Client: The target is NADH dehydrogenase from Pseudomonadota: MNAAPQPGARYSEELRNVIIEASAELGVEWLVNTEVESVDATGITLKDGQTIASQTVIWTVGVQANDLTGQIDAPRDRQGRLHVNAQLQVVGHDDIYATGDVAYAATDDKGNHALMTCQHAILLGKFAGNNAAADLLEVAPLPYRQENYVTCLDLGAWGAVYTEGWDQQVKLTRAEAKKLKLSIVSELIYPPKADRAVAFEIADPLAPFV

The starting minibinder is: SDEKEEYILLQIAKFIEKDDVKVEIFKRKNYSYLELTPIKKDKDVILDLLRQFLYSKSLIFKIKKGKIEIYYPN

This is the structural model for those sequences.
């Protein structure tokens, strides 16, 4: 179900076309310009009154920042995220930091902001950790920058699709992209070893990352 | 969700509390926080501490007088 006029409306046209192709080959149907009214044990009811019978409904709608952001007197975006400066301090509160899905953080000077993704949360955490330590040690912090954006979507039996850039240019599809997706999951978000030297290297925000 | 987050934070604090960090818990009406006091101002210890709490987490925290306060909902 998709309230937007087409599948993946926030994706680039190139990425959207791949998703449509994969959906067609997998026998997945898209209902666009559609909003769900309710879900129960027999299926779903749409806002126009139509029903879809199903014994299985998977709900993947919407991410919001947790309610704690509202207890700080500071600007928030539409999703309830706290506005932060380049050091990840909350605007108006230089002693308060926000990371991950509670931070509305600029990634660059081009108007892009971190998304509620693991890709952004990991690097936000590394910069916030560095800057909190810098505060405690009275040394200079580092400005958060994450100019590169990649997407790698798992499309089940079809394979995957990999894009580069904020304009989401498709670079790999199907099996080749699936191999990359598995590599990204295993190598980039794998928990660090219990070796202090290795953990310290991984925590470095300037260490190589996608 | 909030109960699981507090549990995870407390388990991490137990692993690092030993000789490197003093951990205290403060409950308030609308929120709670862990107060972490590094026993030594050692860059490696402080970074290891913060990595355990900040790795892919959605956190609000405050730096106050050499201490770290990690906030979570009740």
């Amino acid at each position: 179900m998709n309230a937007a006029p087409q599948p993946g409306a926030r994706y680039s046209e190139e990425l959207r076309n791949v998703i449509i192709e994969a959906s067609a080959e997998l026998g997945v149907e898209w209902l666009v310009n559609t909003e769900v009214e309710s879900v129960d044990a027999t299926g779903i009811t749409l806002k126009d009154g139509q029903t879809i019978a199903s014994q299985t409904v998977i709900w993947t709608v919407g991410v919001q920042a947790n309610d704690l952001t509202g207890q700080i007197d500071a600007p928030r975006d539409r999703q309830g995220r706290l506005h932060v400066n380049a050091q990840l301090q909350v605007v108006g509160h230089d002693d308060i930091y926000a990371t991950g899905d509670v931070a509305y953080a600029a990634t660059d000077d081009k108007g892009n902001h971190a998304l509620m993704t693991c890709q952004h949360a990991i690097l936000l955490g590394k910069f916030a950790g560095n800057n909190a330590a810098a505060d405690l040690l009275e040394v200079a912090p580092l400005p958060y920058r994450q100019e590169n954006y990649v997407t790698c979507l798992d499309l089940g039996a079809w394979g995957a699709v990999y894009t580069e850039g904020w304009d989401q240019q498709v670079k790999l599809t199907r099996a080749e992209a699936k191999k990359l997706k598995l590599s990204i999951v295993s190598e980039l978000i794998y928990p660090p070893k219990a070796d202090r030297a290795v953990a310290f290297e991984i925590a470095d925000p300037l260490a190589p990352f996608v | 969700s909030d109960e699981k987050e507090e549990y995870i934070l407390l388990q991490i604090a137990k692993f690092i509390e030993k000789d490197d960090v003093k951990v205290e818990i403060f409950k308030r009406k609308n929120y709670s926080y862990l107060e972490l006091t590094p026993i030594k101002k050692d860059k490696d210890v402080i970074l290891d501490l913060l990595r355990q709490f900040l790795y892919s987490k959605s956190l609000i925290f405050k730096i106050k007088k050499g201490k770290i306060e990690i906030y979570y909902p009740n």

Consultant: Every structure and effect on binding discussed here is computed, not measured.

Client: Binder I63, in strand 3, forms a backbone hydrogen bond with target D95 and rests against Y97, A132, D135 and L136. Does I63Y weaken or strengthen association?

Consultant: It weakens predicted association. The mutant has no reliable pose, though tyrosine may be too bulky for this site.

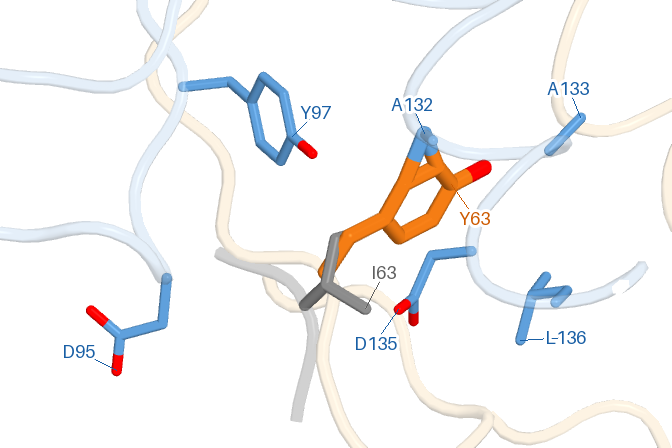
I63Y near target D95, Y97, A132 and L136, with the old side chain gray, the new orange and target residues blue. Each close-up shows one of several predicted models, with close polar atoms joined by dashes; only those that persist from model to model count as bonds in the text.

Client: Binder D44, in helix 2, has no lasting target contact. Is D44T tolerated without loss of affinity?

Consultant: Yes, predicted affinity is about unchanged. Threonine finds no steady partner either, and the starting design remains the reference.

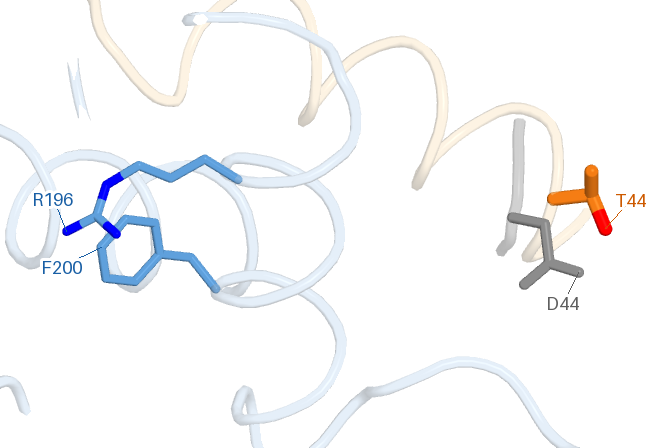
D44T near target R196 and F200.

Client: Returning to binder I63, against target Y97 and L136, does I63V bind more tightly than the reference?

Consultant: No, about as tightly in the prediction, so it is not kept. Valine preserves the contacts, suggesting a smaller branched side chain suffices. Elsewhere, binder F15, R51 and Q52 gain contacts with target A194, N130 and A199, respectively.

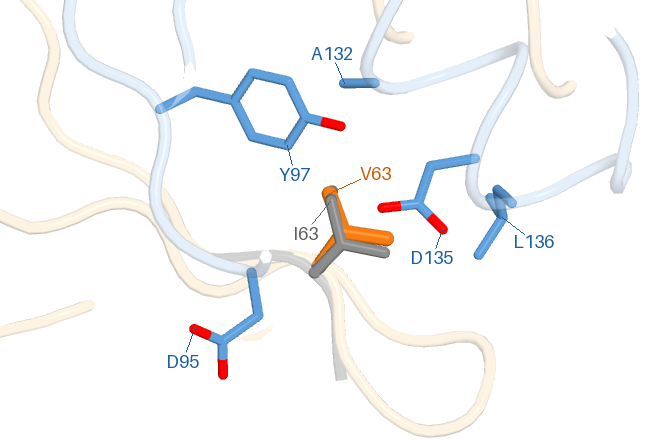
I63V near target D95, Y97, A132 and L136.

Client: Binder L47, in helix 2, touches target A133. True or false: L47A costs some binding.

Consultant: False; predicted binding is retained, and the reference stays. Alanine only grazes target A133 and F200, but binder Y55 gains contact with target P191 and P192, perhaps compensating.

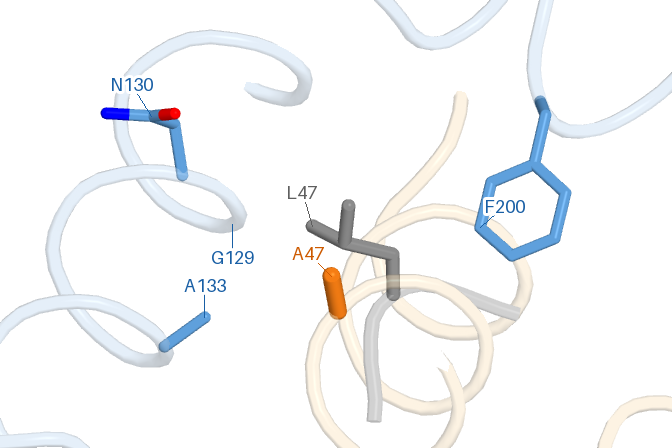
L47A near target A133 and F200.

Client: Binder I60, in strand 3, nestles among target L68, T69, I72 and L82. How does I60N compare with the reference?

Consultant: Its predicted affinity falls far short. No dependable pose emerges; polar asparagine probably suits this largely hydrophobic patch poorly.

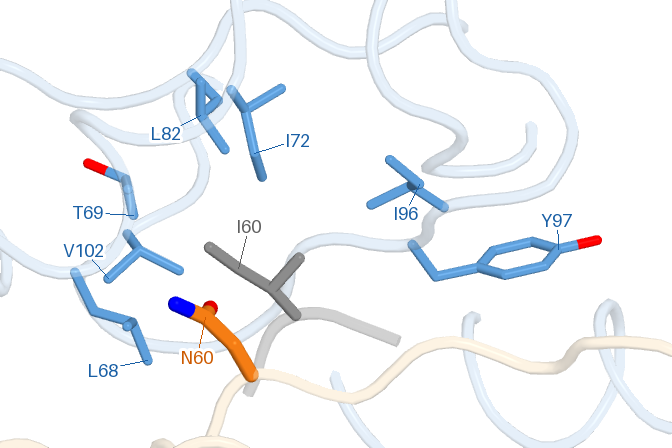
I60N near target L68, T69, I72 and L82.

Client: Binder I8, in helix 1, makes no consistent target contact. Does I8L weaken or strengthen association?

Consultant: It strengthens predicted association, and this mutant becomes the reference. Leucine also lacks a steady target partner, so contacts do not explain the gain.

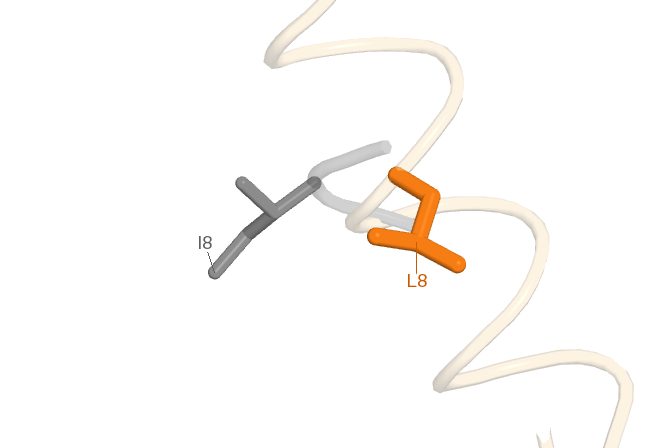
I8L, with the old binder overlaid on the new pose and no target residue close enough to draw.

Client: In this reference, binder R51 in helix 2 hydrogen-bonds to target N130 and touches A203. Is R51Y tolerated?

Consultant: Yes, with modelled affinity about unchanged, though it is not carried forward. Tyrosine holds no steady contact, suggesting that the hydrogen bond is dispensable.

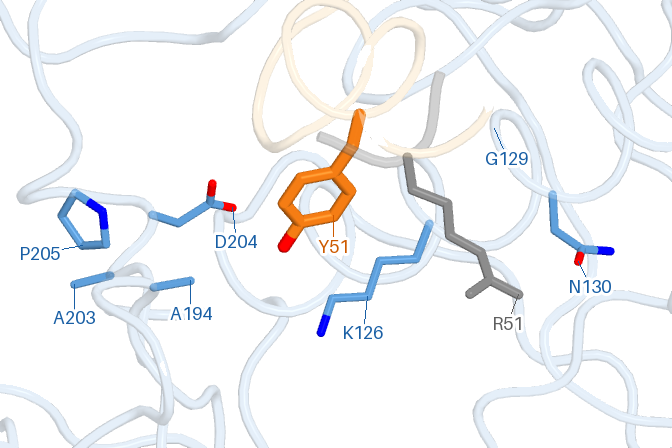
R51Y near target N130, A203 and P205.

Client: Does R51F, replacing that same partner of target N130 and A203, bind more tightly than the reference?

Consultant: No, less tightly in the prediction. Phenylalanine touches target A199. Binder F53, L54 and K57 gain contacts, while binder K43 loses target L137 and binder L50 loses target A132 and A133. The helix may sit less favorably.

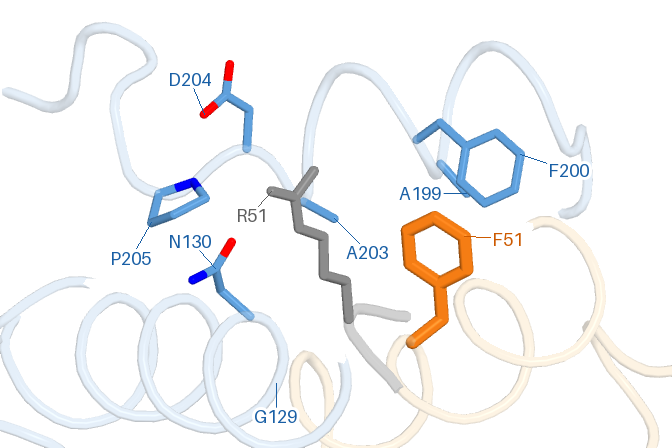
R51F near target N130, A199 and A203.

Client: Binder K67, in strand 4, just brushes target L136. True or false: K67P costs binding.

Consultant: True, much predicted binding is lost, and the pose is uncertain. Proline restricts the backbone and lacks an amide hydrogen, so it may disrupt the binder's own sheet.

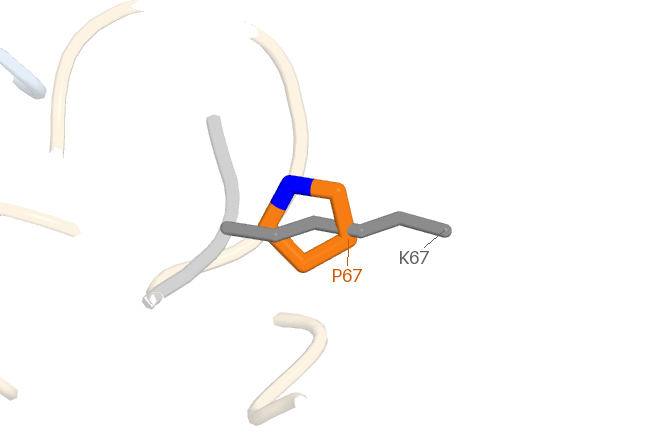
K67P overlaid on the earlier design's pose, with no target residue close enough to draw.

Client: Back at binder R51, which contacts target N130 and A203, how does R51Q compare with the reference?

Consultant: It falls far short in predicted affinity. Glutamine makes no lasting contact, but neither does the tolerated tyrosine, so contacts leave the difference unexplained.

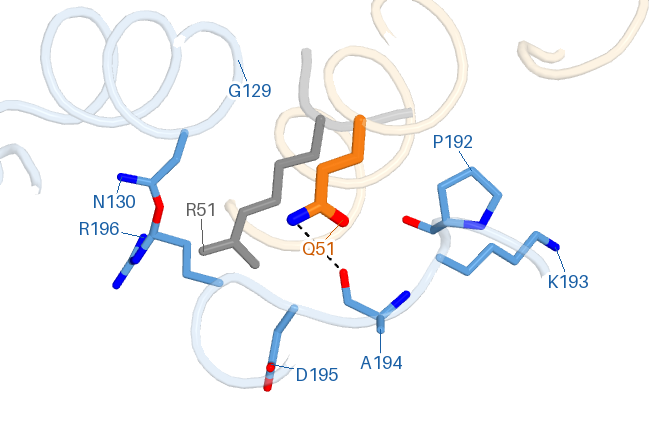
R51Q near target G129, N130 and A194.

Client: Binder I63 still meets target D95, Y97, A132, D135 and L136. With I8L present, does I63V weaken or strengthen association?

Consultant: It strengthens predicted association, so the reference now carries I8L and I63V. Valine keeps the same contacts, which offer no explanation. Its neutral showing earlier suggests that the effect depends on the surrounding sequence.

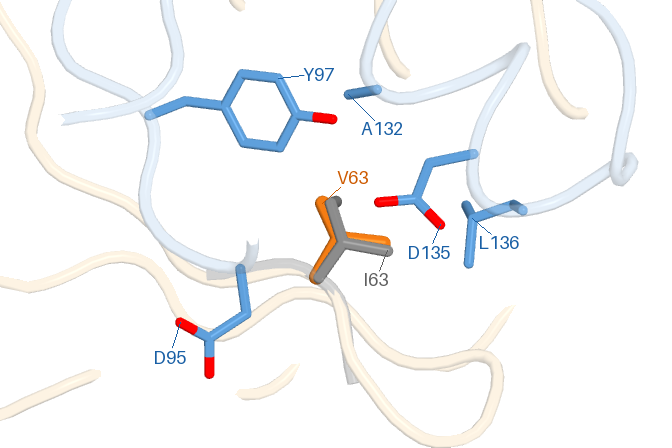
I63V near target D95, Y97, A132 and L136.

Client: Binder Y55, in helix 2, lies against target I122, K126, P191 and P192. Is Y55V tolerated without loss?

Consultant: No, predicted affinity drops. Valine retains only target K126, probably being too short to reach the prolines, whose rings pair well with aromatic side chains.

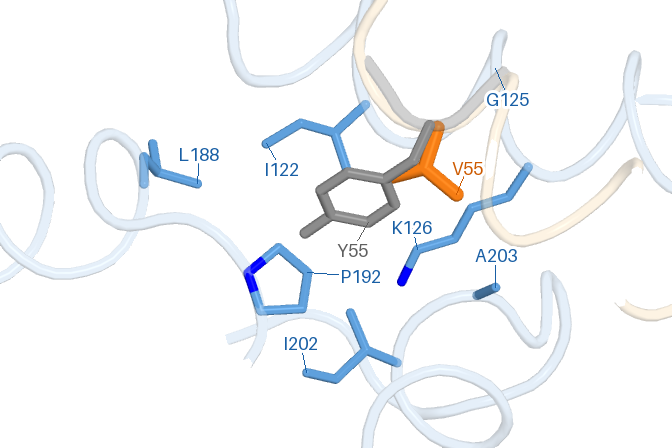
Y55V near target I122, K126 and P192.

Client: Binder L59, in a loop, hydrogen-bonds through its backbone to target T99. Does L59I bind more tightly than the reference?

Consultant: No, it is predicted to bind far less tightly. The hydrogen bonding persists, so contacts do not account for this. Isoleucine branches closer to the backbone and might strain the loop.

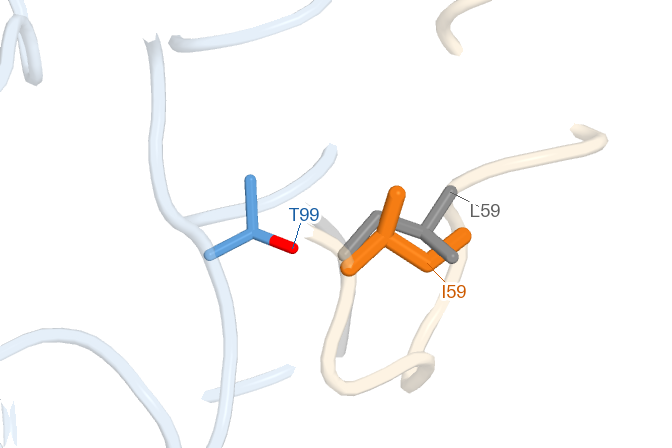
L59I near target T99.

Client: Binder D44 touches target F200 in the current reference. True or false: D44L costs binding.

Consultant: True, modelled binding declines. Leucine only skims target R196 and F200. Binder K14, F15 and Y31 gain contacts, but binder Y55 loses target P191 and P192. Since threonine is tolerated in the starting design, that rearrangement seems a likelier cause than the lost charge.

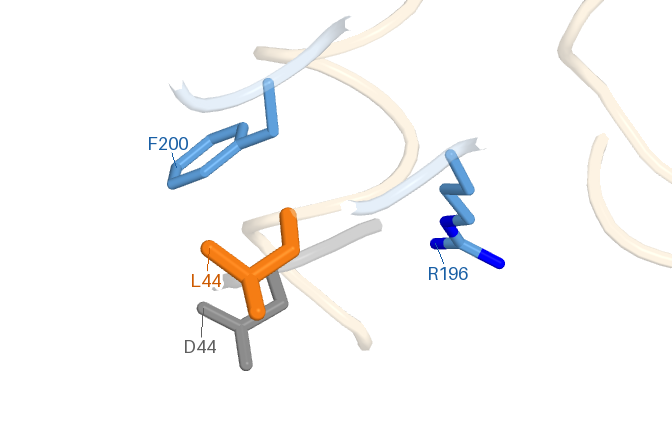
D44L near target R196 and F200.

Client: Binder F61, in strand 3, pairs its backbone with target Y97 and fits against Y97, A128 and A132. How does F61P compare with the reference?

Consultant: It falls far short in computed affinity, with no trustworthy pose. Proline removes both the aromatic ring and the backbone hydrogen-bond donor, likely spoiling packing and strand pairing together.

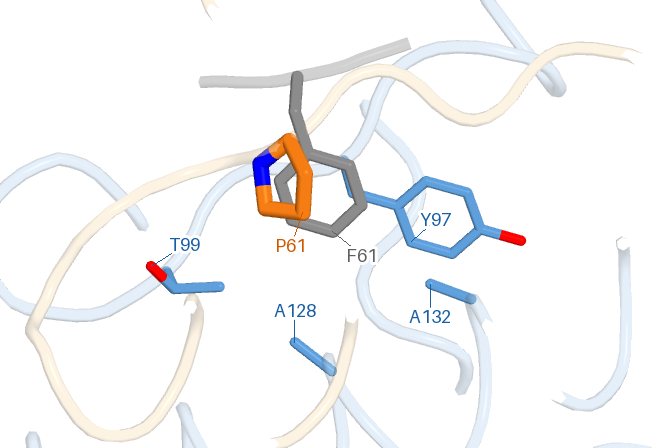
F61P overlaid on the earlier design's pose, near target Y97, T99, A128 and A132.

Client: Binder L50, in helix 2, sits against target G129, A132 and A133. Does L50F weaken or strengthen association?

Consultant: It strengthens predicted association and joins the reference. Phenylalanine covers target G129 and A133, small residues that plausibly leave room for a broad ring. Binder I12, F15 and Y31 gain contacts with target P192, R196 and L68, respectively, which may contribute. Meanwhile, binder I46 loses target A133, binder D48 its salt bridge to target R196, and binder K57 its hydrogen bond to target T99.

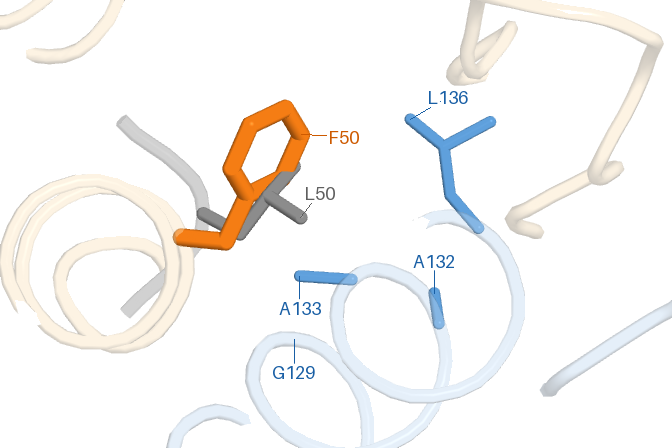
L50F near target G129, A132, A133 and L136.

Client: Binder Y55 now lies along target I189, Y190, P191 and P192. Is Y55V tolerated in this setting?

Consultant: No, predicted affinity falls sharply. Valine touches only target I122. Binder I12 and F15 both lose target P192, and F15 also loses target R196, suggesting that tyrosine helps hold this whole region together.

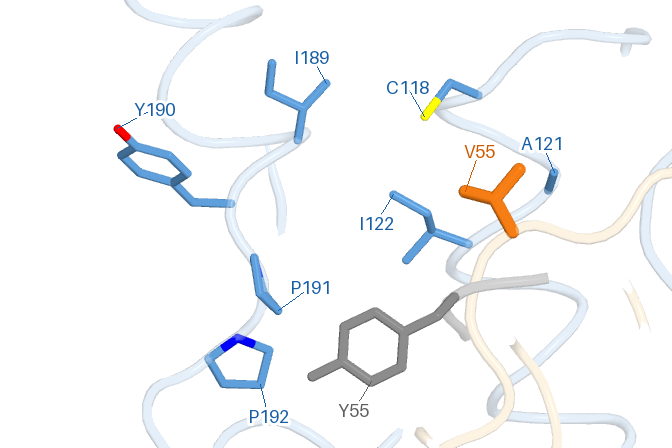
Y55V near target I122, I189, Y190, P191 and P192.

Client: Which design is best overall?

Consultant: The one carrying I8L, L50F and I63V, with predicted binding far better than at the start: SDEKEEYLLLQIAKFIEKDDVKVEIFKRKNYSYLELTPIKKDKDVILDLFRQFLYSKSLIFKVKKGKIEIYYPN

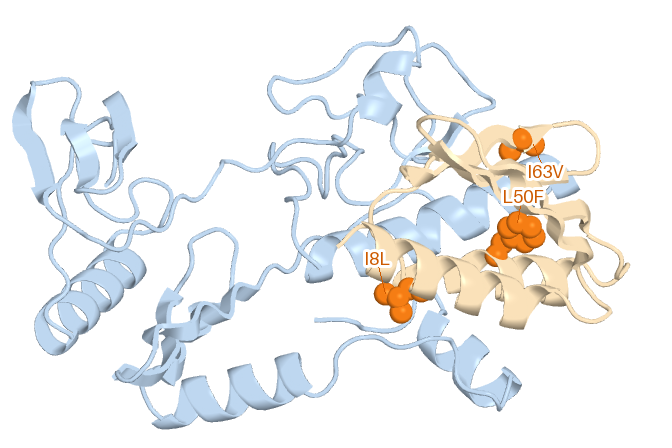
The final complex, with the target pale blue, the binder pale orange and the I8L, L50F and I63V side chains as orange spheres.

Client: What does this target want from a binder?

Consultant: The predictions favor backbone pairing of binder K57, L59, F61 and V63 with target D101, T99, Y97 and D95, supported by hydrophobic side chains. On the binder, that means isoleucine at 60 against target L68 and I72, phenylalanine at 61 against target Y97 and A128, and a compact branched residue at 63 beside target L136. They also favor aromatic rings on binder helix 2: F50 over target G129 and A133, and Y55 along the target loop from I189 to P192.

Leucine is preferred to isoleucine at binder positions 8 and 59, and arginine or tyrosine to phenylalanine or glutamine at 51, for unclear reasons. The predictions argue against proline at binder strand positions 61 and 67, polar asparagine at 60, bulky tyrosine at 63, leucine at 44 and shortening Y55 to valine.